The binder covers a surface of the Actinomycetes Lsr2-like protein made up of β-strands, short helices and adjoining loops.

Target sequence: MAKIQKVTFVDDLDGHEIDSDDAHTVSWSWLGVDYELDVSSANLDKVENGKVTVAKLLDVSTRVGGRKRATTTRSNSAPSSSSKSSSSPTTEIREWAIGAGYDVAPRGRLPKDIVDAYEAAH

Starting minibinder, 92 residues: SNISYNPGIIAWKDGKPVVLGMGDEAQKKAKKFLEENPNVSDDNIIPIFWKKSMPEKIKKADKVFKKYEEKGDIDEKDVEELMKEAEDILNQ

This is the structural model for those sequences.
């Protein structure tokens, strides 16, 4: 007896089902925190063209890597700049990612994809 | 598919737009803008997203956003022109 497992995507902006061919995962960062959301092609166009506010994007997005903009153990007025005190691991990951061909900024936070790739390789 | 983006940022206060530029620096300006304008919320912060896989388009978009940021005292007509320039970049 064969089992068939159907994978269904849900558009995070409107809650409708998305065919796998029409599903896009948007990765973005806000104030040093990485986020993802799944959208249809139609809603991707809205996101790309400034039809969706930051408030809406934050409300519907999932934080990647367990870090959140407003929920760090620091005070709500503390900027993400205090995360620079842990720069040693980030520096190693950035240098590896640059050598591996990732589009990595010379400063600031690392995207989840890069961190995940580093962890998989090490 | 997973697509990573870099935002260009426009803020709105009392129907008047302010272009804050692109990337991490623009995000810090948006935070400062919200702190300085307590009647404005992040419902008034609008990102325009550029694919990080297309660095040449990001470079062109950065020039466009910087142009309008430096112009200052802009209105909705200036934003319409910015959006048209952005659309032209996307279609290249």
């Amino acid at each position: 007896m064969a089992k068939i497992q159907k994978v269904t995507f849900v558009d995070d902006l409107d809650g409708h089902e998305i065919d796998s061919d029409d599903a896009h995962t948007v990765s973005w960062s806000w104030l040093g925190v990485d986020y993802e959301l799944d959208v249809s092609s139609a809603n991707l166009d809205k996101v790309e063209n400034g039809k969706v506010t930051v408030a809406k994007l934050l409300d519907v997005s999932t934080r990647v890597g367990g870090r959140k903009r407003a929920t760090t153990t620091r005070s709500n007025s503390a900027p993400s700049s205090s995360s620079k005190s842990s720069s040693s691991p980030t520096t190693e990951i950035r240098e590896w990612a640059i050598g591996a061909g990732y589009d990595v900024a010379p400063r600031g936070r690392l995207p989840k994809d890069i961190v995940d790739a580093y962890e998989a390789a090490h | 598919s997973n697509i990573s983006y870099n935002p260009g940022i426009i803020a709105w206060k009392d129907g008047k737009p302010v272009v804050l530029g692109m990337g991490d620096e623009a995000q810090k300006k948006a935070k400062k803008f919200l702190e300085e304008n307590p009647n404005v919320s992040d419902d008034n912060i609008i990102p325009i997203f550029w694919k990080k896989s297309m660095p040449e388009k990001i470079k062109k978009a950065d020039k466009v956003f910087k142009k309008y940021e430096e112009k200052g005292d802009i209105d909705e007509k200036d934003v319409e022109e910015l959006m048209k320039e952005a659309e032209d970049i996307l279609n290249q």

All structures here are computed, and each effect on binding is a prediction drawn from the modelled interface, not a measurement. Every candidate is built on and compared with the incumbent, the best design so far. Residues belong to the binder unless labelled as the target's.

## Candidate 1: N2H+Q27F

N2H+Q27F seems to diminish predicted affinity sharply. In the incumbent, N2 on strand 1 hydrogen-bonds to target S27 and E36, while Q27 on helix 1 rests against target W30 and bonds to the backbone of target L31. The edited binder cannot be placed reliably, and neither edit can be singled out as the cause.

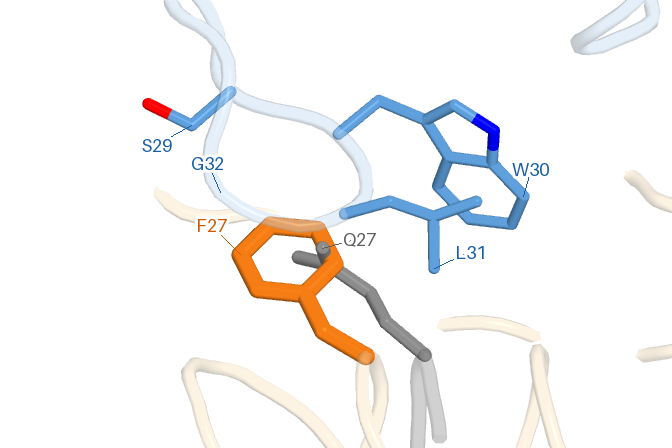
Q27F beside target W30 and L31, with the old side chain gray, the new one orange and target residues blue. Dashes in these pictures mark polar contacts in a single prediction; the description keeps to bonds found in a majority of the models.

## Candidate 2: I48H+F49V

Should the binder carry I48H+F49V, its affinity is expected to fall steeply. On strand 3, F49 nestles against target W28, V47 and L57. Valine keeps the backbone hydrogen bond to target E48 but loses that hydrophobic cluster, probably because it is too short. H48 gains contact with target G50, while hydrogen bonds from N2 and D42 drop out.

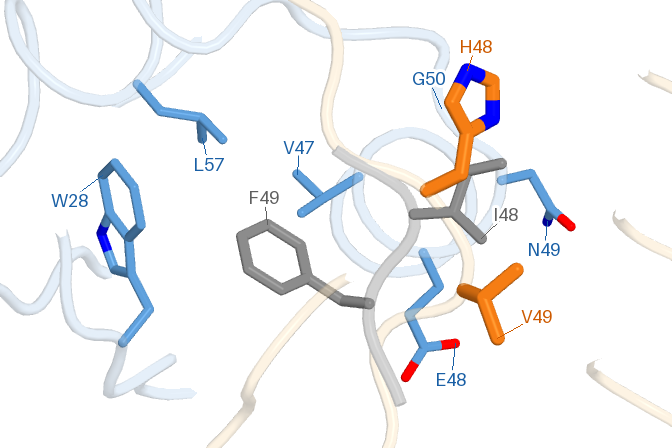
I48H+F49V with target W28, V47, G50 and L57.

## Candidate 3: S4T

The modelled interface after S4T is plausibly less stable. Serine and threonine at this strand 1 position both only graze target S27, so the contacts do not explain the decline.

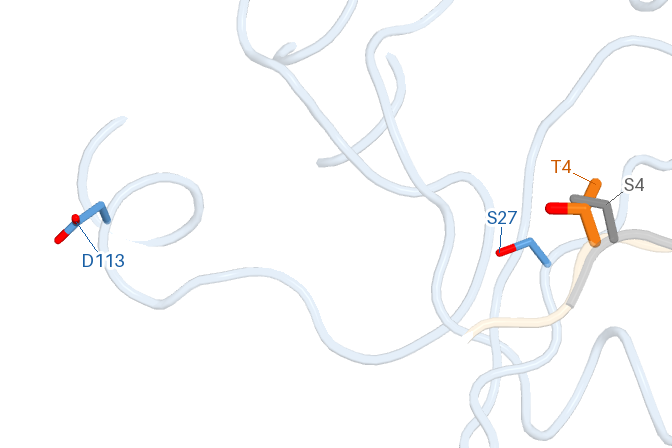
S4T beside target S27.

## Candidate 4: D42Y

Predicted binding after D42Y: about unchanged, tentatively. Loop residue D42 touches target A55 and pairs with its backbone. Tyrosine retains this, hydrogen-bonds to target W30 and lies against target W30, V54 and L58. However, I45 loses contact with target W30, which may offset the gain. The edit is not kept.

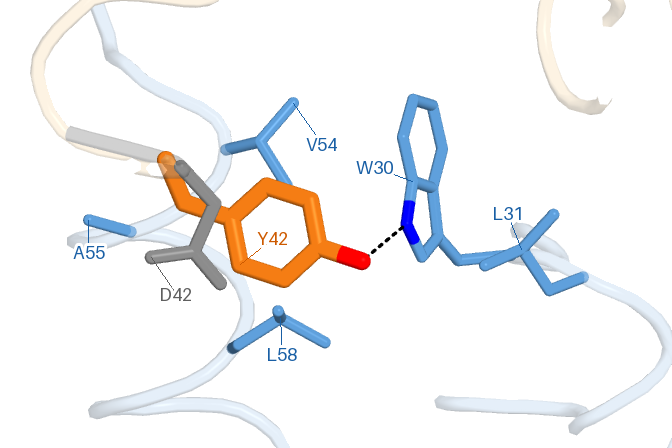
D42Y near target W30, V54 and L58, with the old binder overlaid on the new pose.

## Candidate 5: I3M+S4T

I3M+S4T seems to leave predicted affinity intact. On strand 1, methionine preserves isoleucine's backbone pairing with target T25 and S27, and T4 remains peripheral. Since S4T alone is unfavorable, I3M may be compensating for it. The incumbent stays.

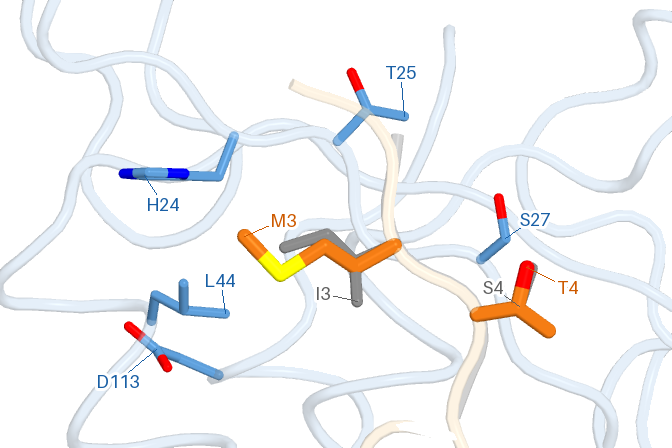
I3M+S4T with target H24, T25 and S27.

## Candidate 6: K52Y+L90Q

Should the binder carry K52Y+L90Q, its computed affinity will drop a long way. Loop residue K52 has no consistent target partner, and L90 on helix 3 only brushes target N49. No dependable bound arrangement emerges for this candidate, and those sparse contacts do not say why.

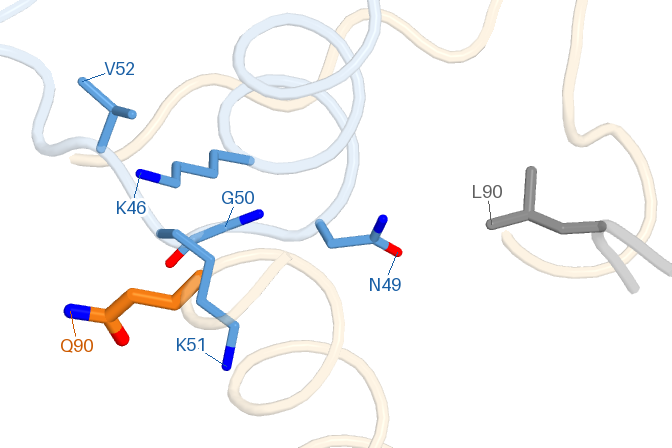
L90Q near target N49, with the candidate superimposed on the incumbent's pose.

## Candidate 7: S4A+D42L

The modelled interface after S4A+D42L is plausibly as stable as before. A4, like serine, hardly meets target S27. L42 adds nonpolar contact with target W30 and V54, but I45 again gives up target W30, suggesting another even trade. Neither edit is kept.

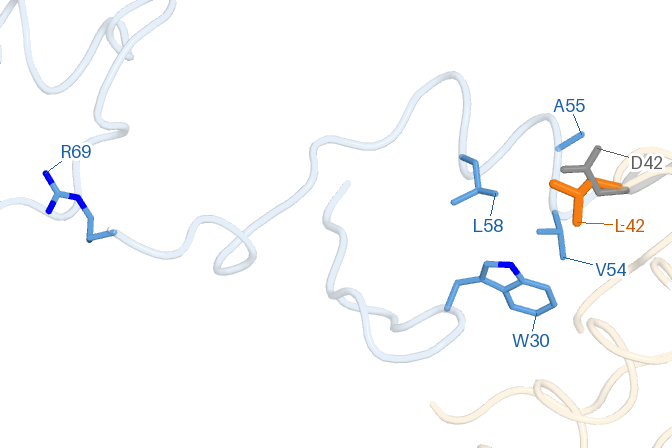
D42L among target W30, V54 and A55.

## Candidate 8: S4R+F49V

Predicted binding after S4R+F49V: reduced, tentatively. R4 only skims target S29, and V49 again loses the hydrophobic cluster. The binder shifts, bringing W50 against target W28 and into a hydrogen bond with the backbone of target V47. This may partly make up for the missing phenyl ring.

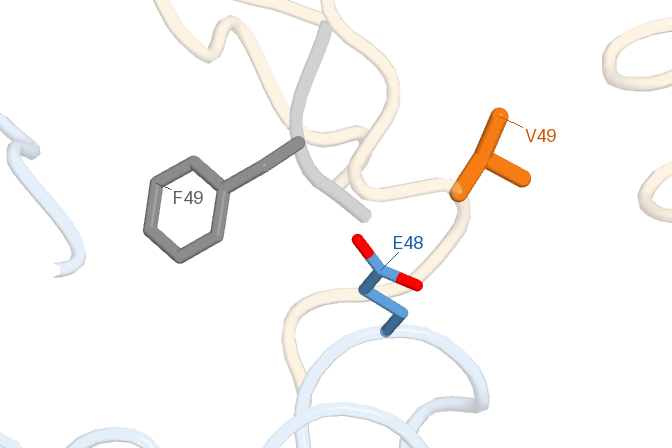
F49V beside target E48, with the old binder overlaid on the new pose.

## Candidate 9: I46N+L90H

I46N+L90H seems to enhance predicted affinity. On strand 3, I46 leans on target G50 and T53, whereas asparagine hydrogen-bonds to the backbone of target G50. H90 replaces a marginal contact by lying against target E48 and bonding to its backbone. Polar side chains plausibly suit these accessible backbone groups, though the two contributions cannot be separated. This candidate becomes the incumbent.

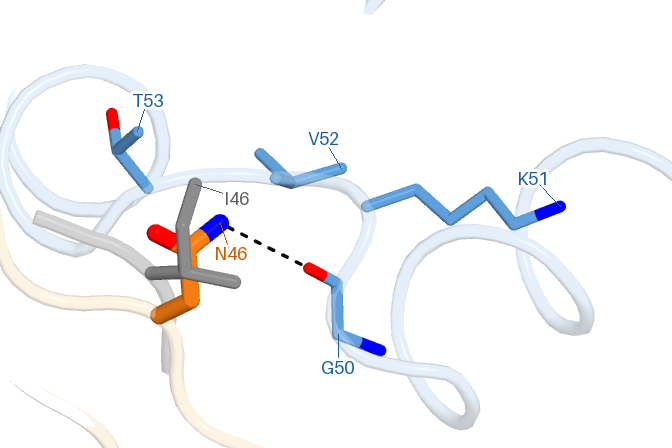
I46N alongside target G50 through T53.

## Candidate 10: N2E+N46A

Should the binder carry N2E+N46A, its affinity is predicted to fall heavily. E2 loses asparagine's hydrogen bonds to target S27 and E36, and puts a negative charge near that same acidic E36. Alanine cannot make the side-chain bond to target G50. Both repulsion and lost bonds may contribute.

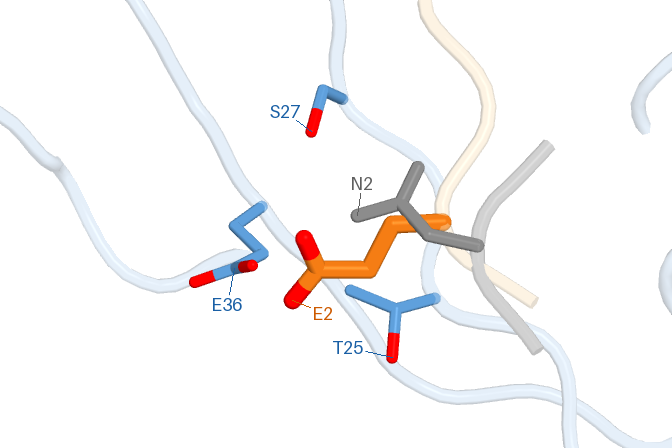
N2E with target T25, S27 and E36.

## Candidate 11: L34G+N46S

The computed interface after L34G+N46S is plausibly less stable. Serine, shorter than asparagine, loses the bond to target G50, and H90 lets go of target E48. Position 34 has no persistent target contact either way, although glycine could loosen helix 1.

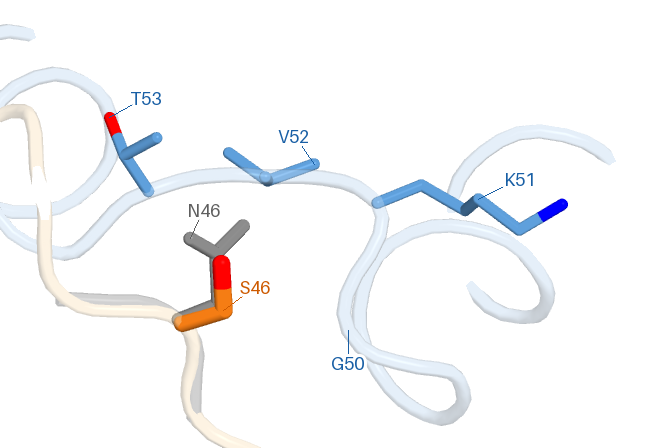
N46S alongside target G50 through T53.

## Candidate 12: I3M

Predicted binding after I3M: improved, tentatively. Backbone pairing with target T25 and S27 is unchanged, and Y5 loses contact with target L44, so the contacts offer no clear reason. The result does fit the compensation suspected in candidate 5. I3M joins the incumbent.

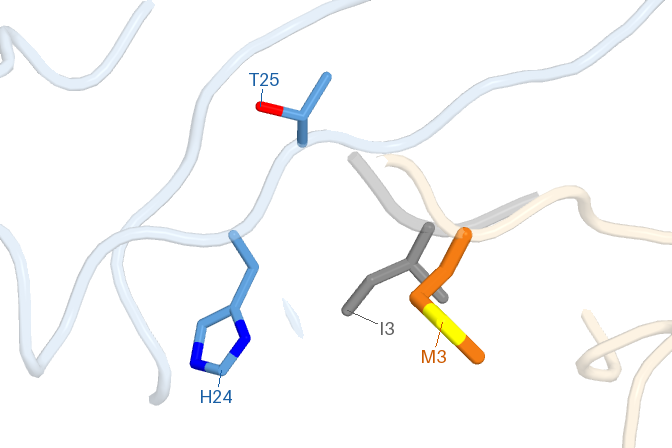
I3M beside target H24 and T25.

## Candidate 13: M3S+Y5V

M3S+Y5V seems to diminish predicted affinity greatly. In the incumbent, both positions pair with the target's strand, and Y5 also lies against target V26 and E48, hydrogen-bonding to the latter. The smaller replacements lose all of this, which suggests that the backbone pairing depends on suitable side chains.

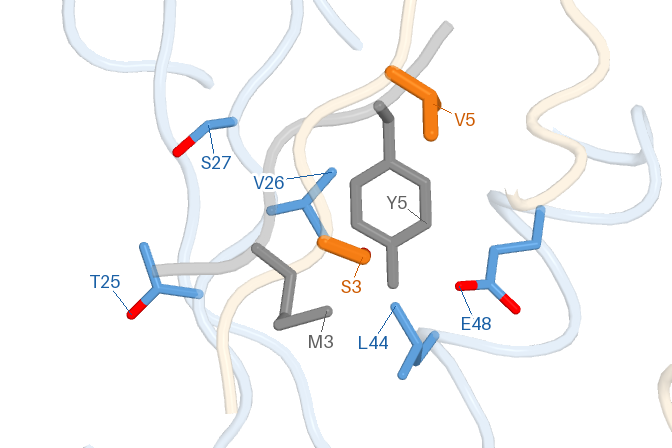
M3S+Y5V with target T25, V26, S27 and E48.

## Candidate 14: D42Q+I48N

Should the binder carry D42Q+I48N, its expected affinity will be far lower. Q42 keeps aspartate's contacts and adds a hydrogen bond to target W30. N48 bonds to the backbone of target E48, which isoleucine only brushes. These gains do not explain the decline, but the binder also shifts, perhaps because I48 helps hold strand 3 in place.

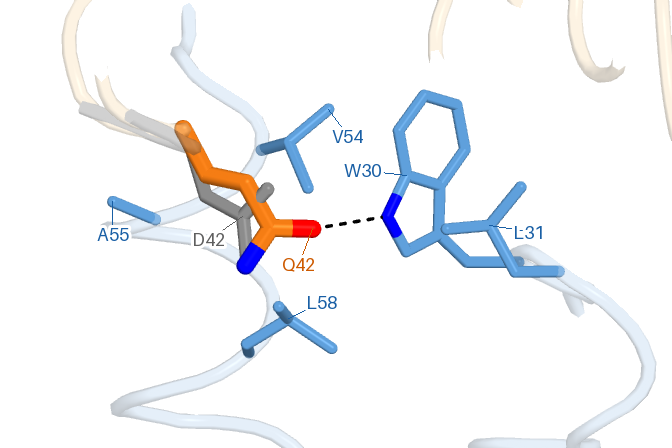
D42Q near target W30, V54 and A55, with the old binder overlaid on the new pose.

## Candidate 15: Q27V+D42Y

The modelled interface after Q27V+D42Y is plausibly more stable. V27 gives up glutamine's hydrogen bonds to the backbone of target S29 and L31, and sits against target W30 and L31. Y42 again bonds to target W30 and reaches target L58. Together they may enclose the tryptophan more fully. D42Y alone is neutral on the starting design, so the gain may need V27 or the intervening edits. Both edits enter the incumbent.

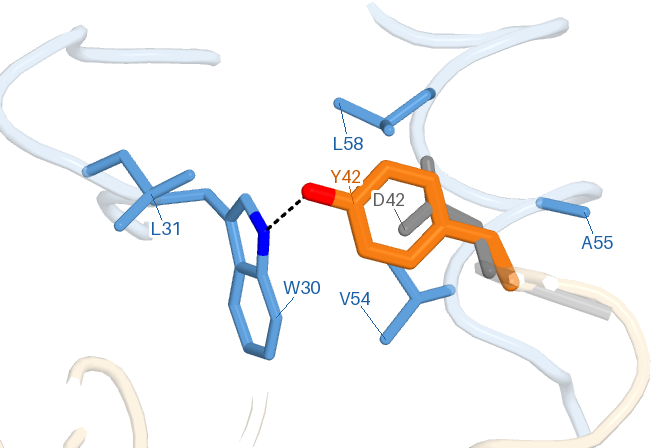
D42Y among target W30, V54, A55 and L58.

## Candidate 16: V27Q+W50F

Predicted binding after V27Q+W50F: much the same, tentatively. Q27 recovers its bonds to the backbone of target S29 and L31, and neither aromatic residue at position 50 engages the target consistently. Valine therefore looks dispensable at position 27, though W50F clouds the comparison. The incumbent stays.

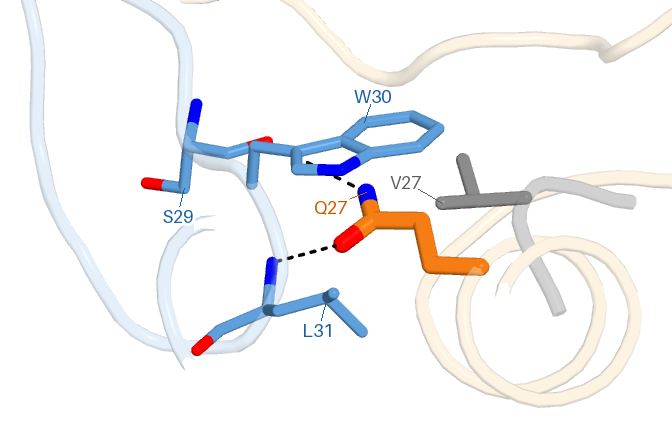
V27Q with target S29, W30 and L31.

## What the target wants

The best design is candidate 15, which carries I3M+Q27V+D42Y+I46N+L90H. Its interface is modelled with confidence, and its predicted binding is far better than the starting design's.

Final sequence: SNMSYNPGIIAWKDGKPVVLGMGDEAVKKAKKFLEENPNVSYDNINPIFWKKSMPEKIKKADKVFKKYEEKGDIDEKDVEELMKEAEDIHNQ

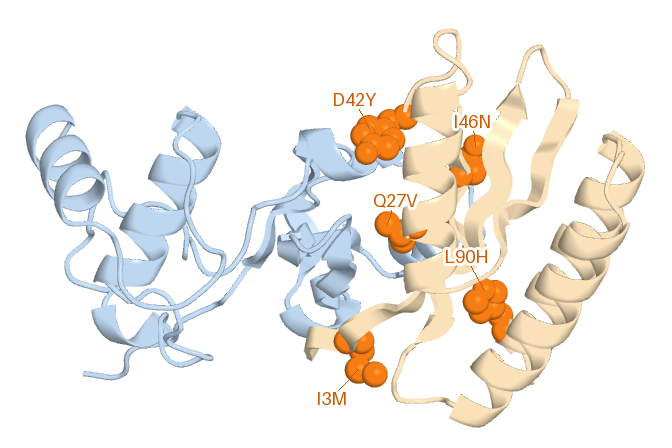
The whole final complex, with the target pale blue, the binder pale orange and side chains that differ from the start as orange spheres.

The predictions favor a binder strand paired with target T25 and S27, carrying a neutral hydrogen-bonding asparagine at position 2, methionine at 3 and tyrosine at 5. They also favor a large hydrophobic side chain, F49, against target W28, V47 and L57, and polar N46 and H90, taken together, against the backbone of target G50 and E48. Around target W30, the preferred combination is Y42 with valine, or apparently glutamine, at position 27.

The predictions disfavor S4T on its own. On the less direct evidence of paired edits, they also argue against placing an acid near target E36, shrinking M3, Y5, N46 or F49, and making I48 polar.